Substitutions in an antibody Fv modelled against ribosomal protein bL25

The target is large ribosomal subunit protein bL25 from aphid secondary symbionts: MITINATVRDVKDQVKGASRRLRAKNKFPAVVYGGTEQAISIVLEQDVITNLESKPGFYGEPLTLMIDDKANNVKVQAVQRHPFKPKFTHIDFMRVYTQ

The starting Fv, numbered sequentially along each chain: VH: QVQLVQSGAEVKKPGASVKVSCKASGYTFTDYFINWVRQAPGQGLEWMGDIYPRVGFPQYDKKFQGRVTMTRDTSISTAYMELSRLRSDDTAVYYCARQDIDAIGVGGFDVWGQGTTVTVSS VL: DIQMTQSPSFLSASVGDRVTITCRASQGISIYLAWYQQKPEKAPKRLIYAADSLDSGVPSRFSGSGSGTEFTLTISSLQPEDFATYYCQQNKYLPLTFGQGTKLEIK

Here is the predicted structure of the unmutated complex.
Amino acid sequence: MITINATVRDVKDQVKGASRRLRAKNKFPAVVYGGTEQAISIVLEQDVITNLESKPGFYGEPLTLMIDDKANNVKVQAVQRHPFKPKFTHIDFMRVYTQ
Amino acid sequence: QVQLVQSGAEVKKPGASVKVSCKASGYTFTDYFINWVRQAPGQGLEWMGDIYPRVGFPQYDKKFQGRVTMTRDTSISTAYMELSRLRSDDTAVYYCARQDIDAIGVGGFDVWGQGTTVTVSS
Amino acid sequence: DIQMTQSPSFLSASVGDRVTITCRASQGISIYLAWYQQKPEKAPKRLIYAADSLDSGVPSRFSGSGSGTEFTLTISSLQPEDFATYYCQQNKYLPLTFGQGTKLEIK
Repeated sequence: MITINATVRDVKDQVKGASRRLRAKNKFPAVVYGGTEQAISIVLEQDVITNLESKPGFYGEPLTLMIDDKANNVKVQAVQRHPFKPKFTHIDFMRVYTQ
Repeated sequence: QVQLVQSGAEVKKPGASVKVSCKASGYTFTDYFINWVRQAPGQGLEWMGDIYPRVGFPQYDKKFQGRVTMTRDTSISTAYMELSRLRSDDTAVYYCARQDIDAIGVGGFDVWGQGTTVTVSS
Repeated sequence: DIQMTQSPSFLSASVGDRVTITCRASQGISIYLAWYQQKPEKAPKRLIYAADSLDSGVPSRFSGSGSGTEFTLTISSLQPEDFATYYCQQNKYLPLTFGQGTKLEIK
């Protein structure tokens, strides 16, 4: 089971242009959404995700996303990439409810 | 310039359905949730639900669950809200409004459509 | 659902007055609060997000404060174009909810 550590995006960094500044620091934004709960804006590290992407199960299987020490079961739903560089610009995670 | 342009006014009978469109321009459509909010005459604002255009996943207020469908067509940067089994108390102005996916919890709705008046009368 | 209660519901004031509108949430919403201005027959316009952050292009006479359950919108010196209805909105929990509105009229 792949585990990803993420932080909730700082409120003051949730403004226009802030996503470009994150990417300049080798980070990128992501969102966790789905179900009946409000979406969460988070920040991921480029190098960590690039490394995990190569592992079996990153796509198409549930992941554990740790946000402020709380586990969230999610699946990668969509990925946005830089048009010319091997970098992510955004990832969409959908919540998965295991019953 | 960023704008949301909605379809024109509608007059409907009870029991019918209405589908309101919201066309986005001046920004990357898939980077913003589209929220739907209505306002009955002389009343306040009521959130109905949202849709995430990149994925097409909607979320609805439970009071509209089963009567509302929110969709989008990313090829024309347009969101849709359809409300079925209309009643006279569904008479309202219906707004679309965008919400930055990178500021969901704190941002609120920075750009609104002009509103679509829906009148339900027999 | 989170109930948002604005006070007052109606306010009459003169140009140049300092105006304060309050918004109370039925449970804690941290700073996940926005303020909107709506003029007759117009769509709402965002003024404040994150409780205290001024939207671009909004005059500096507008300010927001608060966290948790109590929030205020202040207009330091009322101008003729400020007569409108004001709404608060919580953005922490679904369904998203608005206050009932505060109508600000010229005295």

All structures and outcomes here are computed rather than measured, and reflect a model's assessment of the interface.

Design 1. The starting Fv receives heavy Y52H and light L96Q. Heavy Y52 lies against target V31, Y33 and D92 and hydrogen-bonds to the aspartate, while light L96 grazes target Q38. Predicted affinity is higher, and this becomes the working design. The histidine keeps the contacts with target Y33 and D92, and heavy I101 takes over target V31. Light Q96 remains marginal. A smaller polar ring may fit better here, although the substitutions are not tested separately.

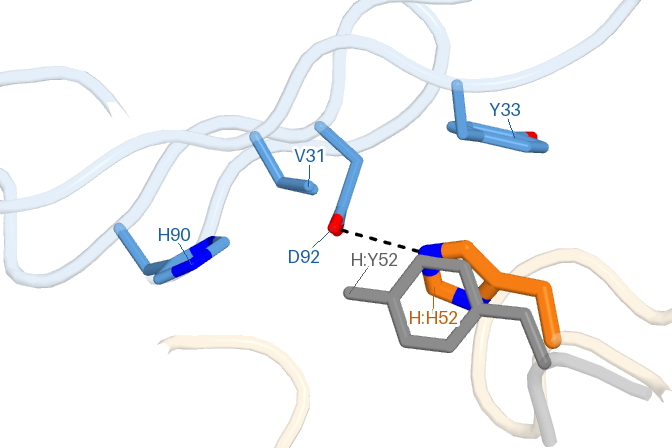
Heavy Y52H beside target V31, Y33, H90 and D92, with the old side chain gray, the new one orange and target residues blue. Only one of the repeated predictions is pictured each time, with dashes for its possible hydrogen bonds; some don't hold up in repeat predictions, and the text doesn't count them.

Design 2. Heavy Q99I and G105N replace residues that only brush target Q38 and Q14, respectively. The pair comes out ahead in the prediction and is carried forward. Heavy I99 makes no lasting target contact, but heavy N105 rests against target S41 and hydrogen-bonds to its backbone. An amide reaching a backbone group, where glycine offers no side chain, is a plausible source of the gain.

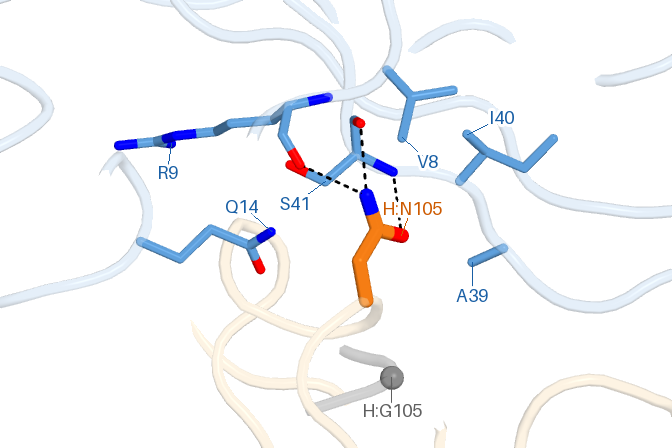
Heavy G105N with target R9, Q14, S41 and their neighbours.

Design 3. Heavy F57L alters a ring that contacts target Y33 and M94, and heavy N105D alters the amide bonded to target S41. Predicted affinity is far lower, so neither is kept. Leucine preserves the ring's contacts, whereas aspartate loses the hydrogen bond and sits loosely. The likely problem is that a carboxylate cannot donate a hydrogen bond, though the leucine may contribute.

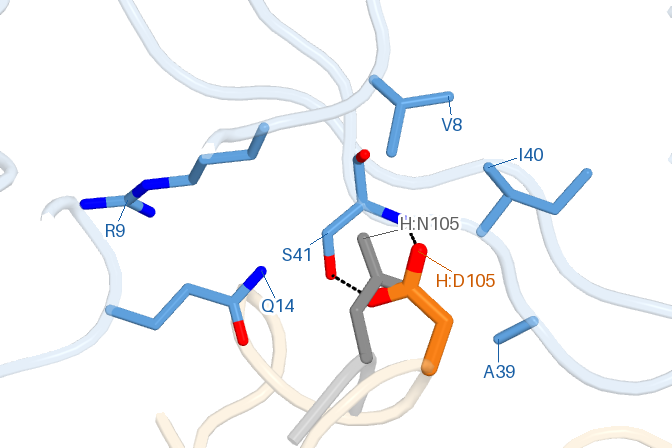
Heavy N105D among target V8, R9, Q14 and A39 to S41.

Design 4. Heavy H52Y restores the original tyrosine, together with heavy V106P. The histidine bonds to target D92 and touches target Y33; the valine meets target V11 and Q14. This design falls behind the working design in the prediction and is dropped. Tyrosine retains those histidine contacts, but proline loses target Q14. Hydrogen bonds from heavy D50 to target Y33 and heavy R54 to target H90 also disappear, perhaps because the larger ring displaces its neighbours.

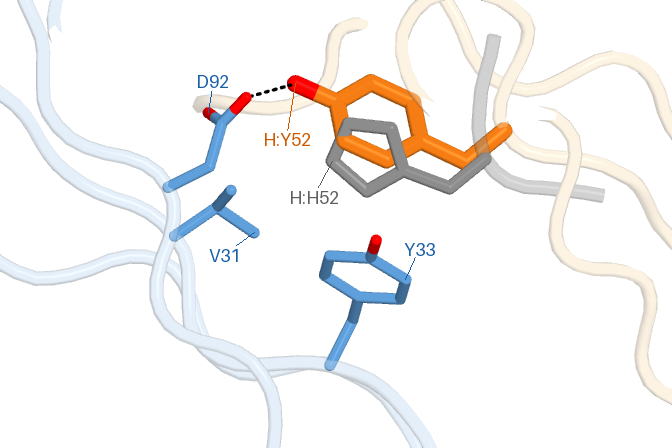
Heavy H52Y next to target V31, Y33 and D92.

Design 5. Heavy Q59P is combined with heavy A103L. The glutamine lies along target Y33 and G34 and bonds to the backbone of target G34, G35 and E37, while the alanine touches target Q14. The prediction puts this design far behind, and it is discarded. Leucine still meets target Q14, but proline keeps only a nonpolar contact with target Y33. Proline has no hydrogen-bond donor, so losing the network along this target loop probably accounts for much of the decline.

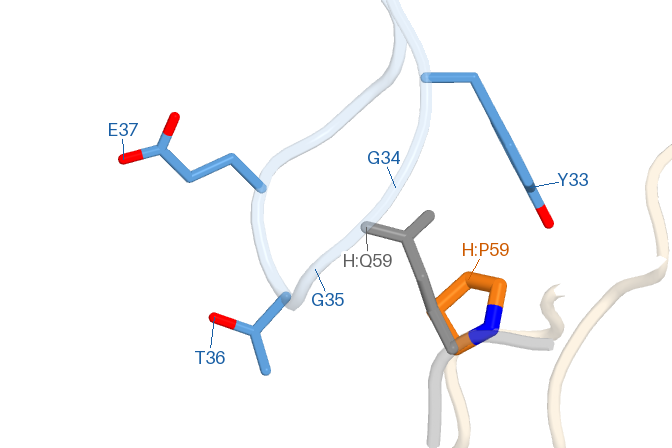
Heavy Q59P along target Y33 to E37.

Design 6. The substitutions are heavy D100E, heavy V106T and light N91T. Heavy D100 has no stable target contact, heavy V106 touches target V11 and Q14, and light N91 bonds through its backbone to target Q38. Predicted affinity is higher, and all three enter the working design. Heavy T106 gives up target V11 but gains a backbone hydrogen bond to target Q14; the other replacements behave like their predecessors. Light L94 gains target T36, while heavy D102 loses its salt bridge to target R9. The new hydrogen bond may help, but its effect is not isolated.

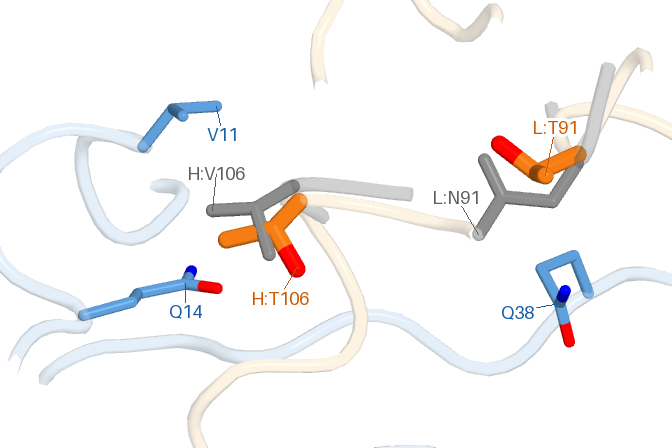
Heavy V106T and light N91T with target V11, Q14 and Q38.

Design 7. Heavy A103S adds a hydroxyl to a residue that now just skims target Q14. Predicted affinity is essentially unchanged, and alanine stays. Serine sits more closely against that glutamine but forms no hydrogen bond to the target, which may be why the closer contact brings no clear benefit.

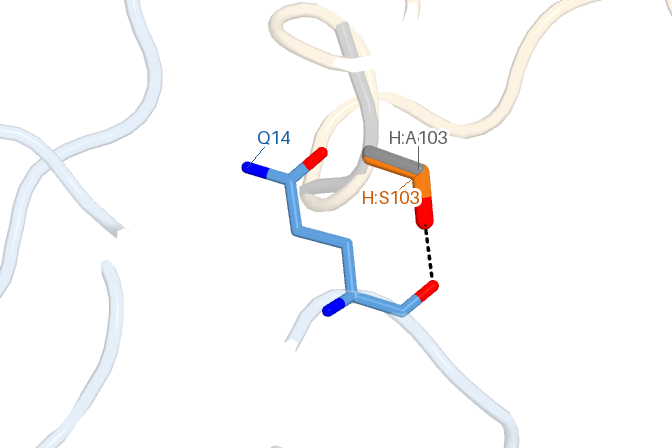
Heavy A103S beside target Q14.

Design 8. Heavy F57R replaces the ring against target Y33 and M94, and light A50Y enlarges a residue at the edge of target V11. With predicted affinity far lower, both are rejected. Arginine keeps the backbone bond to target Y33 and still reaches target M94, but its side chain leaves the tyrosine. Light Y50 settles against target V11, and the light-chain bonds around target Q38 rearrange. A charge may suit the nonpolar patch poorly, although the added light-chain bulk could also be responsible.

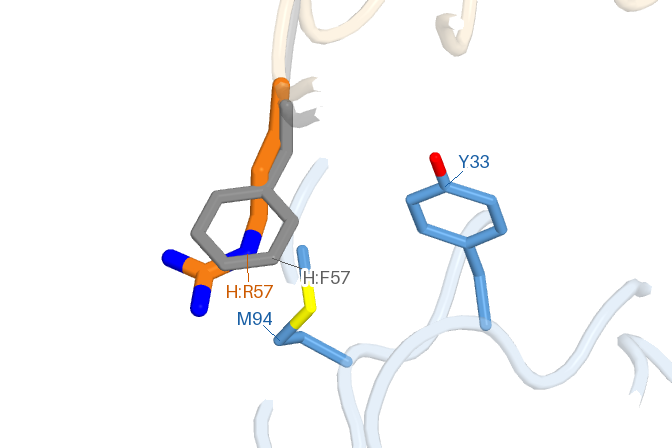
Heavy F57R with target Y33 and M94.

Design 9. Heavy R54S shortens an arginine that touches target Q80, hydrogen-bonds to target H90 and forms a salt bridge with target D92. It comes out behind in the prediction, so arginine is retained. Serine makes only faint contact with target D92. As the sole substitution, it suggests that this site rewards the reach and positive charge of arginine.

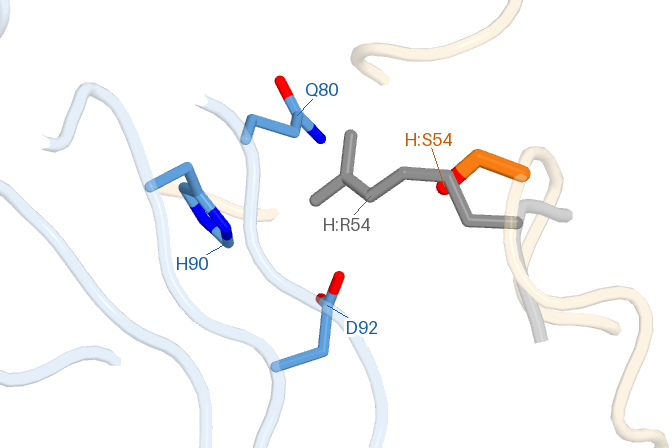
Heavy R54S near target Q80, H90 and D92.

Design 10. Heavy F57V again replaces the ring that meets target Y33 and M94. Predicted affinity is higher, and valine joins the working design. It touches both residues and preserves the backbone bond to target Y33, so the contacts do not explain the gain. A compact, beta-branched side chain may support the local backbone better; an aromatic ring appears unnecessary.

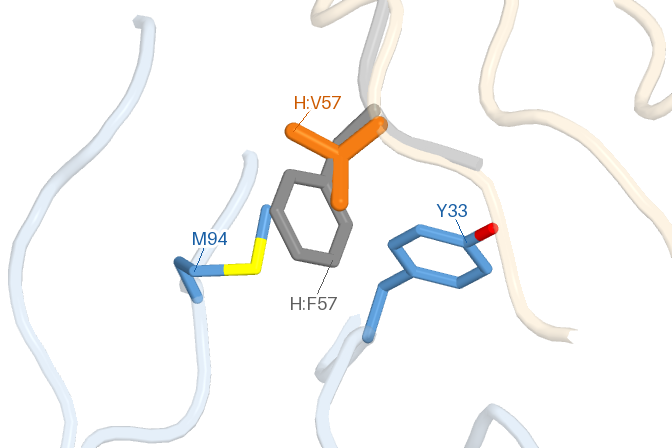
Heavy F57V with target Y33 and M94.

Design 11. Heavy N105I removes an amide that now bonds to the backbone of target R9 and S41, while the residue's own backbone bonds to target Q14. Predicted affinity is lower, and asparagine remains. Isoleucine makes none of these bonds, and heavy F33 and I104 lose nonpolar contacts, although heavy D102 regains its salt bridge to target R9. The site seems to need a hydrogen-bonding group more than hydrophobic bulk.

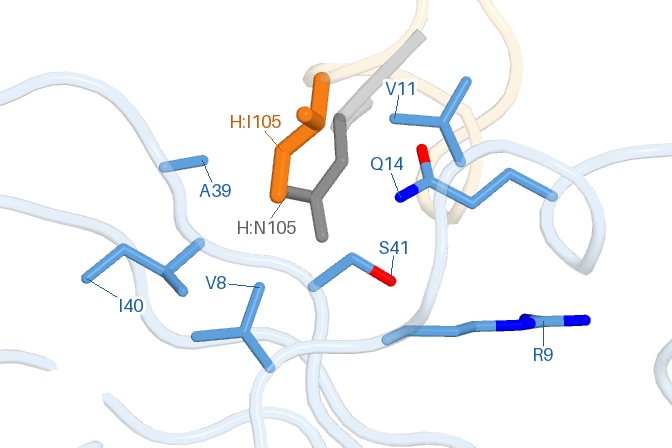
Heavy N105I with target R9, Q14, A39 to S41 and nearby residues.

Design 12. Heavy V55S changes a residue against target Q77 and M94, and heavy I104L changes one lying along target A39, I40 and S41. The pair finishes far behind in the prediction and is not adopted. Serine keeps only target Q77 and leucine only target A39, while heavy N105 loses its bonds to target R9 and Q14. Isoleucine's branching may help position that neighbour, but the loss of nonpolar contact with target M94 could matter too.

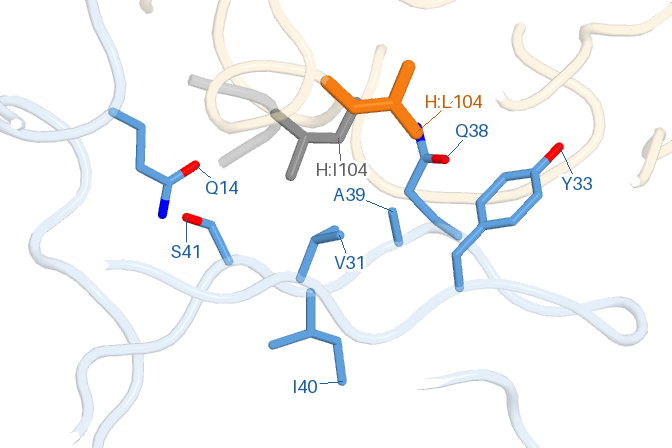
Heavy I104L among target Q14, V31, Y33 and Q38 to S41.

Design 13. Heavy I101N, light Y49S and light T91A are made together. Heavy I101 contacts target V31, the framework residue light Y49 contacts target V11, and light T91 bonds through its backbone to target Q38. Predicted affinity is much lower, leaving the working design unchanged. Alanine preserves the backbone bond, but asparagine only grazes the target and serine has no stable contact. Replacing the hydrophobic partners of both target valines with polar groups is the likely cost.

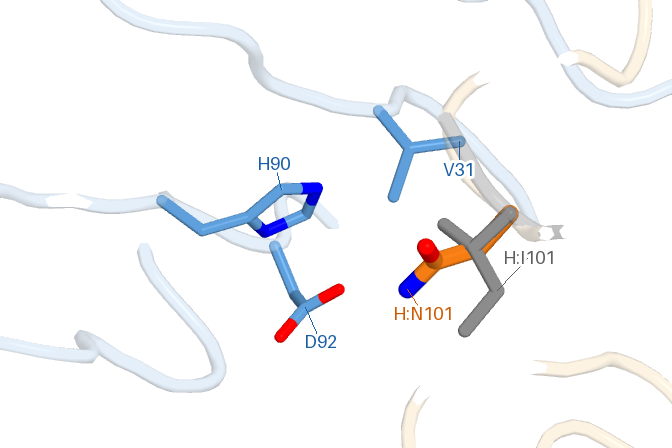
Heavy I101N near target V31, H90 and D92.

Design 14. Heavy F33W enlarges a ring touching target V31, Y33 and A39, and heavy I104H replaces the side chain along target A39 to S41. In the prediction the design lands far behind, and it is set aside. Tryptophan loses target V31. Histidine bonds to the backbone of target A39 and meets target Q38, but leaves target I40 and S41. Heavy D50, V55 and Q59 also lose contacts, suggesting that one or both rings crowd a closely fitted region.

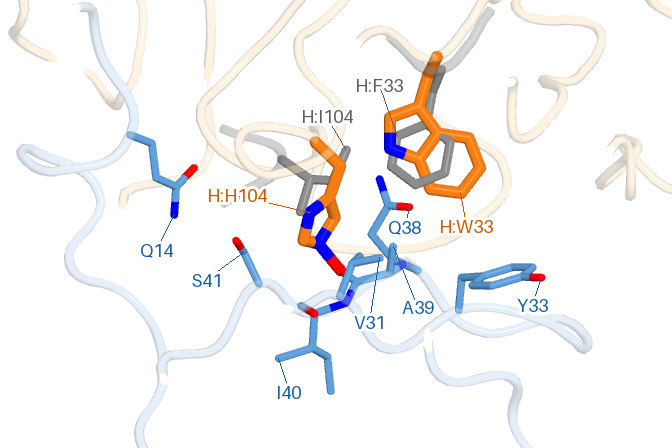
Heavy I104H and F33W with target Q14, V31, Y33 and Q38 to S41.

Design 15. Heavy D102S accompanies heavy N105I. The aspartate touches target P29, hydrogen-bonds to target H90 and uses its backbone to bond to target R9 and S41; the asparagine bonds to target R9, Q14 and S41. Predicted affinity is far lower, and neither is retained. Serine still engages target R9 and S41 but loses target P29 and H90, while isoleucine rests on target Q38. The decline exceeds that of heavy N105I alone, which suggests a contribution from the aspartate.

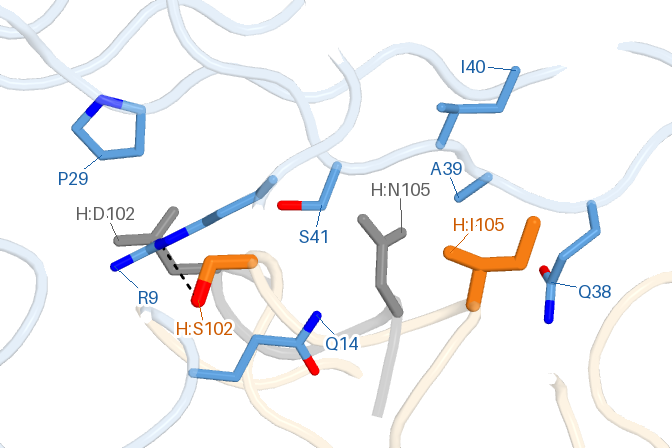
Heavy D102S and N105I with target R9, Q14, P29 and Q38 to S41.

Design 16. Heavy N105I, at the position bonded to target R9, Q14 and S41, is paired with light K92D, where lysine only brushes target Q38. The combination comes out far behind in the prediction and is dropped. Isoleucine touches target A39 and S41 without hydrogen bonds, and heavy D102 exchanges its bond to target S41 for a salt bridge with target R23. Light D92 stays peripheral, so its direct contacts do not explain the larger loss than in design 11; the charge reversal may shift the pose.

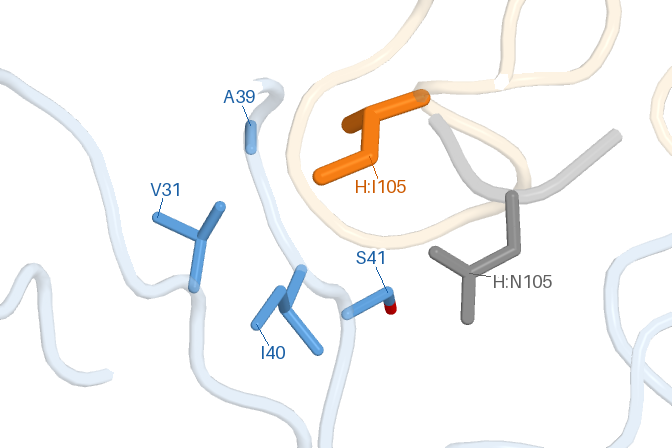
Heavy N105I near target V31 and A39 to S41, with the old binder laid onto the new pose.

Design 17. The substitutions are heavy H52K, heavy D102H and light Y32F. Heavy H52 engages target Y33 and D92, heavy D102 engages target R9, P29, S41 and H90, and light Y32 has no persistent contact. Predicted affinity is much lower, and none is kept. Heavy H102 reaches all the aspartate's partners, and light F32 stays clear of the target. Lysine loses target D92 despite its complementary charge, while heavy F33 and D50 lose target Y33. Disruption around that tyrosine is a plausible cause, though removing the aspartate's charge may add to it.

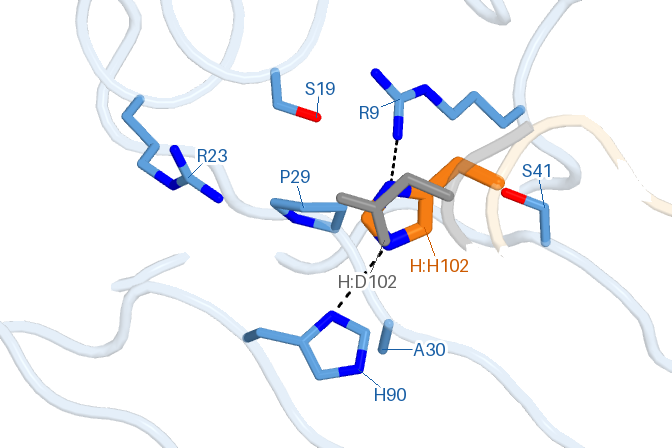
Heavy D102H with target R9, P29, S41, H90 and their neighbours.

Design 18. Heavy Q59S and N105T are combined with light Y32F. The glutamine bonds to the backbone of target G34, G35 and E37, the asparagine to that of target R9 and S41, and the tyrosine has no stable partner. The prediction places this design behind, so the working design stands. Serine bonds to target Y33 instead, threonine rests on target Q38, and phenylalanine reaches target V11. The shorter hydroxyl side chains probably cannot reproduce the amides' bonds to the target backbone.

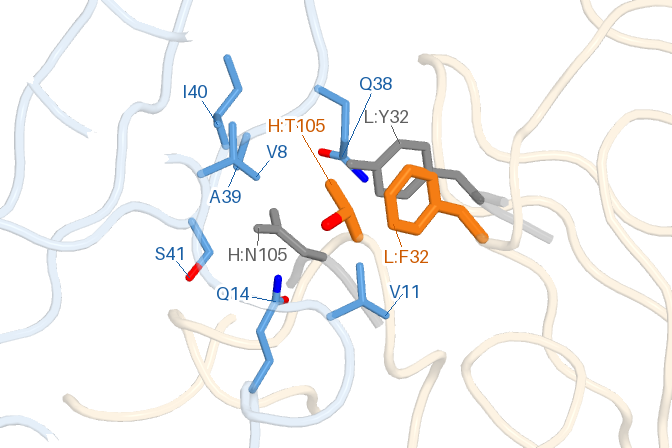
Heavy N105T and light Y32F with target V8, V11, Q14 and Q38 to S41.

The best design overall is design 10, whose predicted affinity is far higher than that of the starting Fv and whose interface is modelled with confidence. It carries heavy Y52H, F57V, Q99I, D100E, G105N and V106T, with light N91T and L96Q.

Its sequence: VH: QVQLVQSGAEVKKPGASVKVSCKASGYTFTDYFINWVRQAPGQGLEWMGDIHPRVGVPQYDKKFQGRVTMTRDTSISTAYMELSRLRSDDTAVYYCARIEIDAINTGGFDVWGQGTTVTVSS VL: DIQMTQSPSFLSASVGDRVTITCRASQGISIYLAWYQQKPEKAPKRLIYAADSLDSGVPSRFSGSGSGTEFTLTISSLQPEDFATYYCQQTKYLPQTFGQGTKLEIK

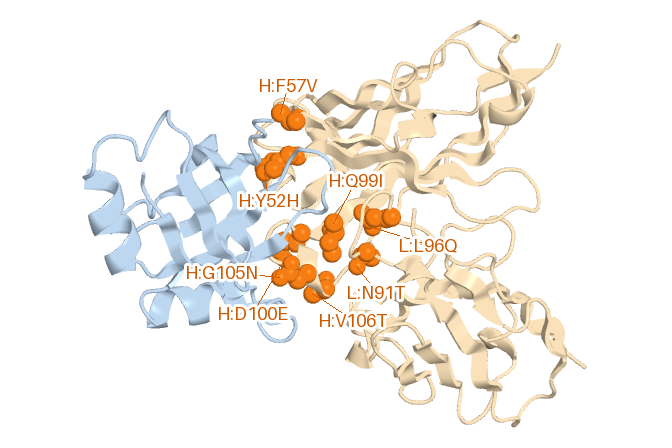
The whole final complex, with the target pale blue, the binder pale orange and side chains that differ from the start as orange spheres.

The predictions favor a binder that combines closely fitted nonpolar side chains with hydrogen bonds to the target backbone. The clearest preferences, each supported by a lone substitution, are arginine at heavy 54 facing target H90 and D92, compact valine at heavy 57 against target Y33 and M94, and asparagine at heavy 105 bonding to the backbone of target R9 and S41.

Combined substitutions give less certain support to glutamine at heavy 59 along the target G34 to E37 loop, histidine at heavy 52 beside target Y33 and D92, aspartate at heavy 102 near target H90, and threonine at heavy 106 by target Q14. They also favor keeping heavy F33, V55, I101 and I104 over target V31, Y33, A39, I40 and M94, and light Y49 against target V11. Heavy 103 accepts alanine or serine.

Designs fare worse in the prediction when they remove the backbone-binding amides, or put polar, charged or bulkier groups at the nonpolar contacts. A salt bridge from heavy D102 to target R9 reappears in several designs of lower predicted affinity, so it does not appear to compensate for those losses.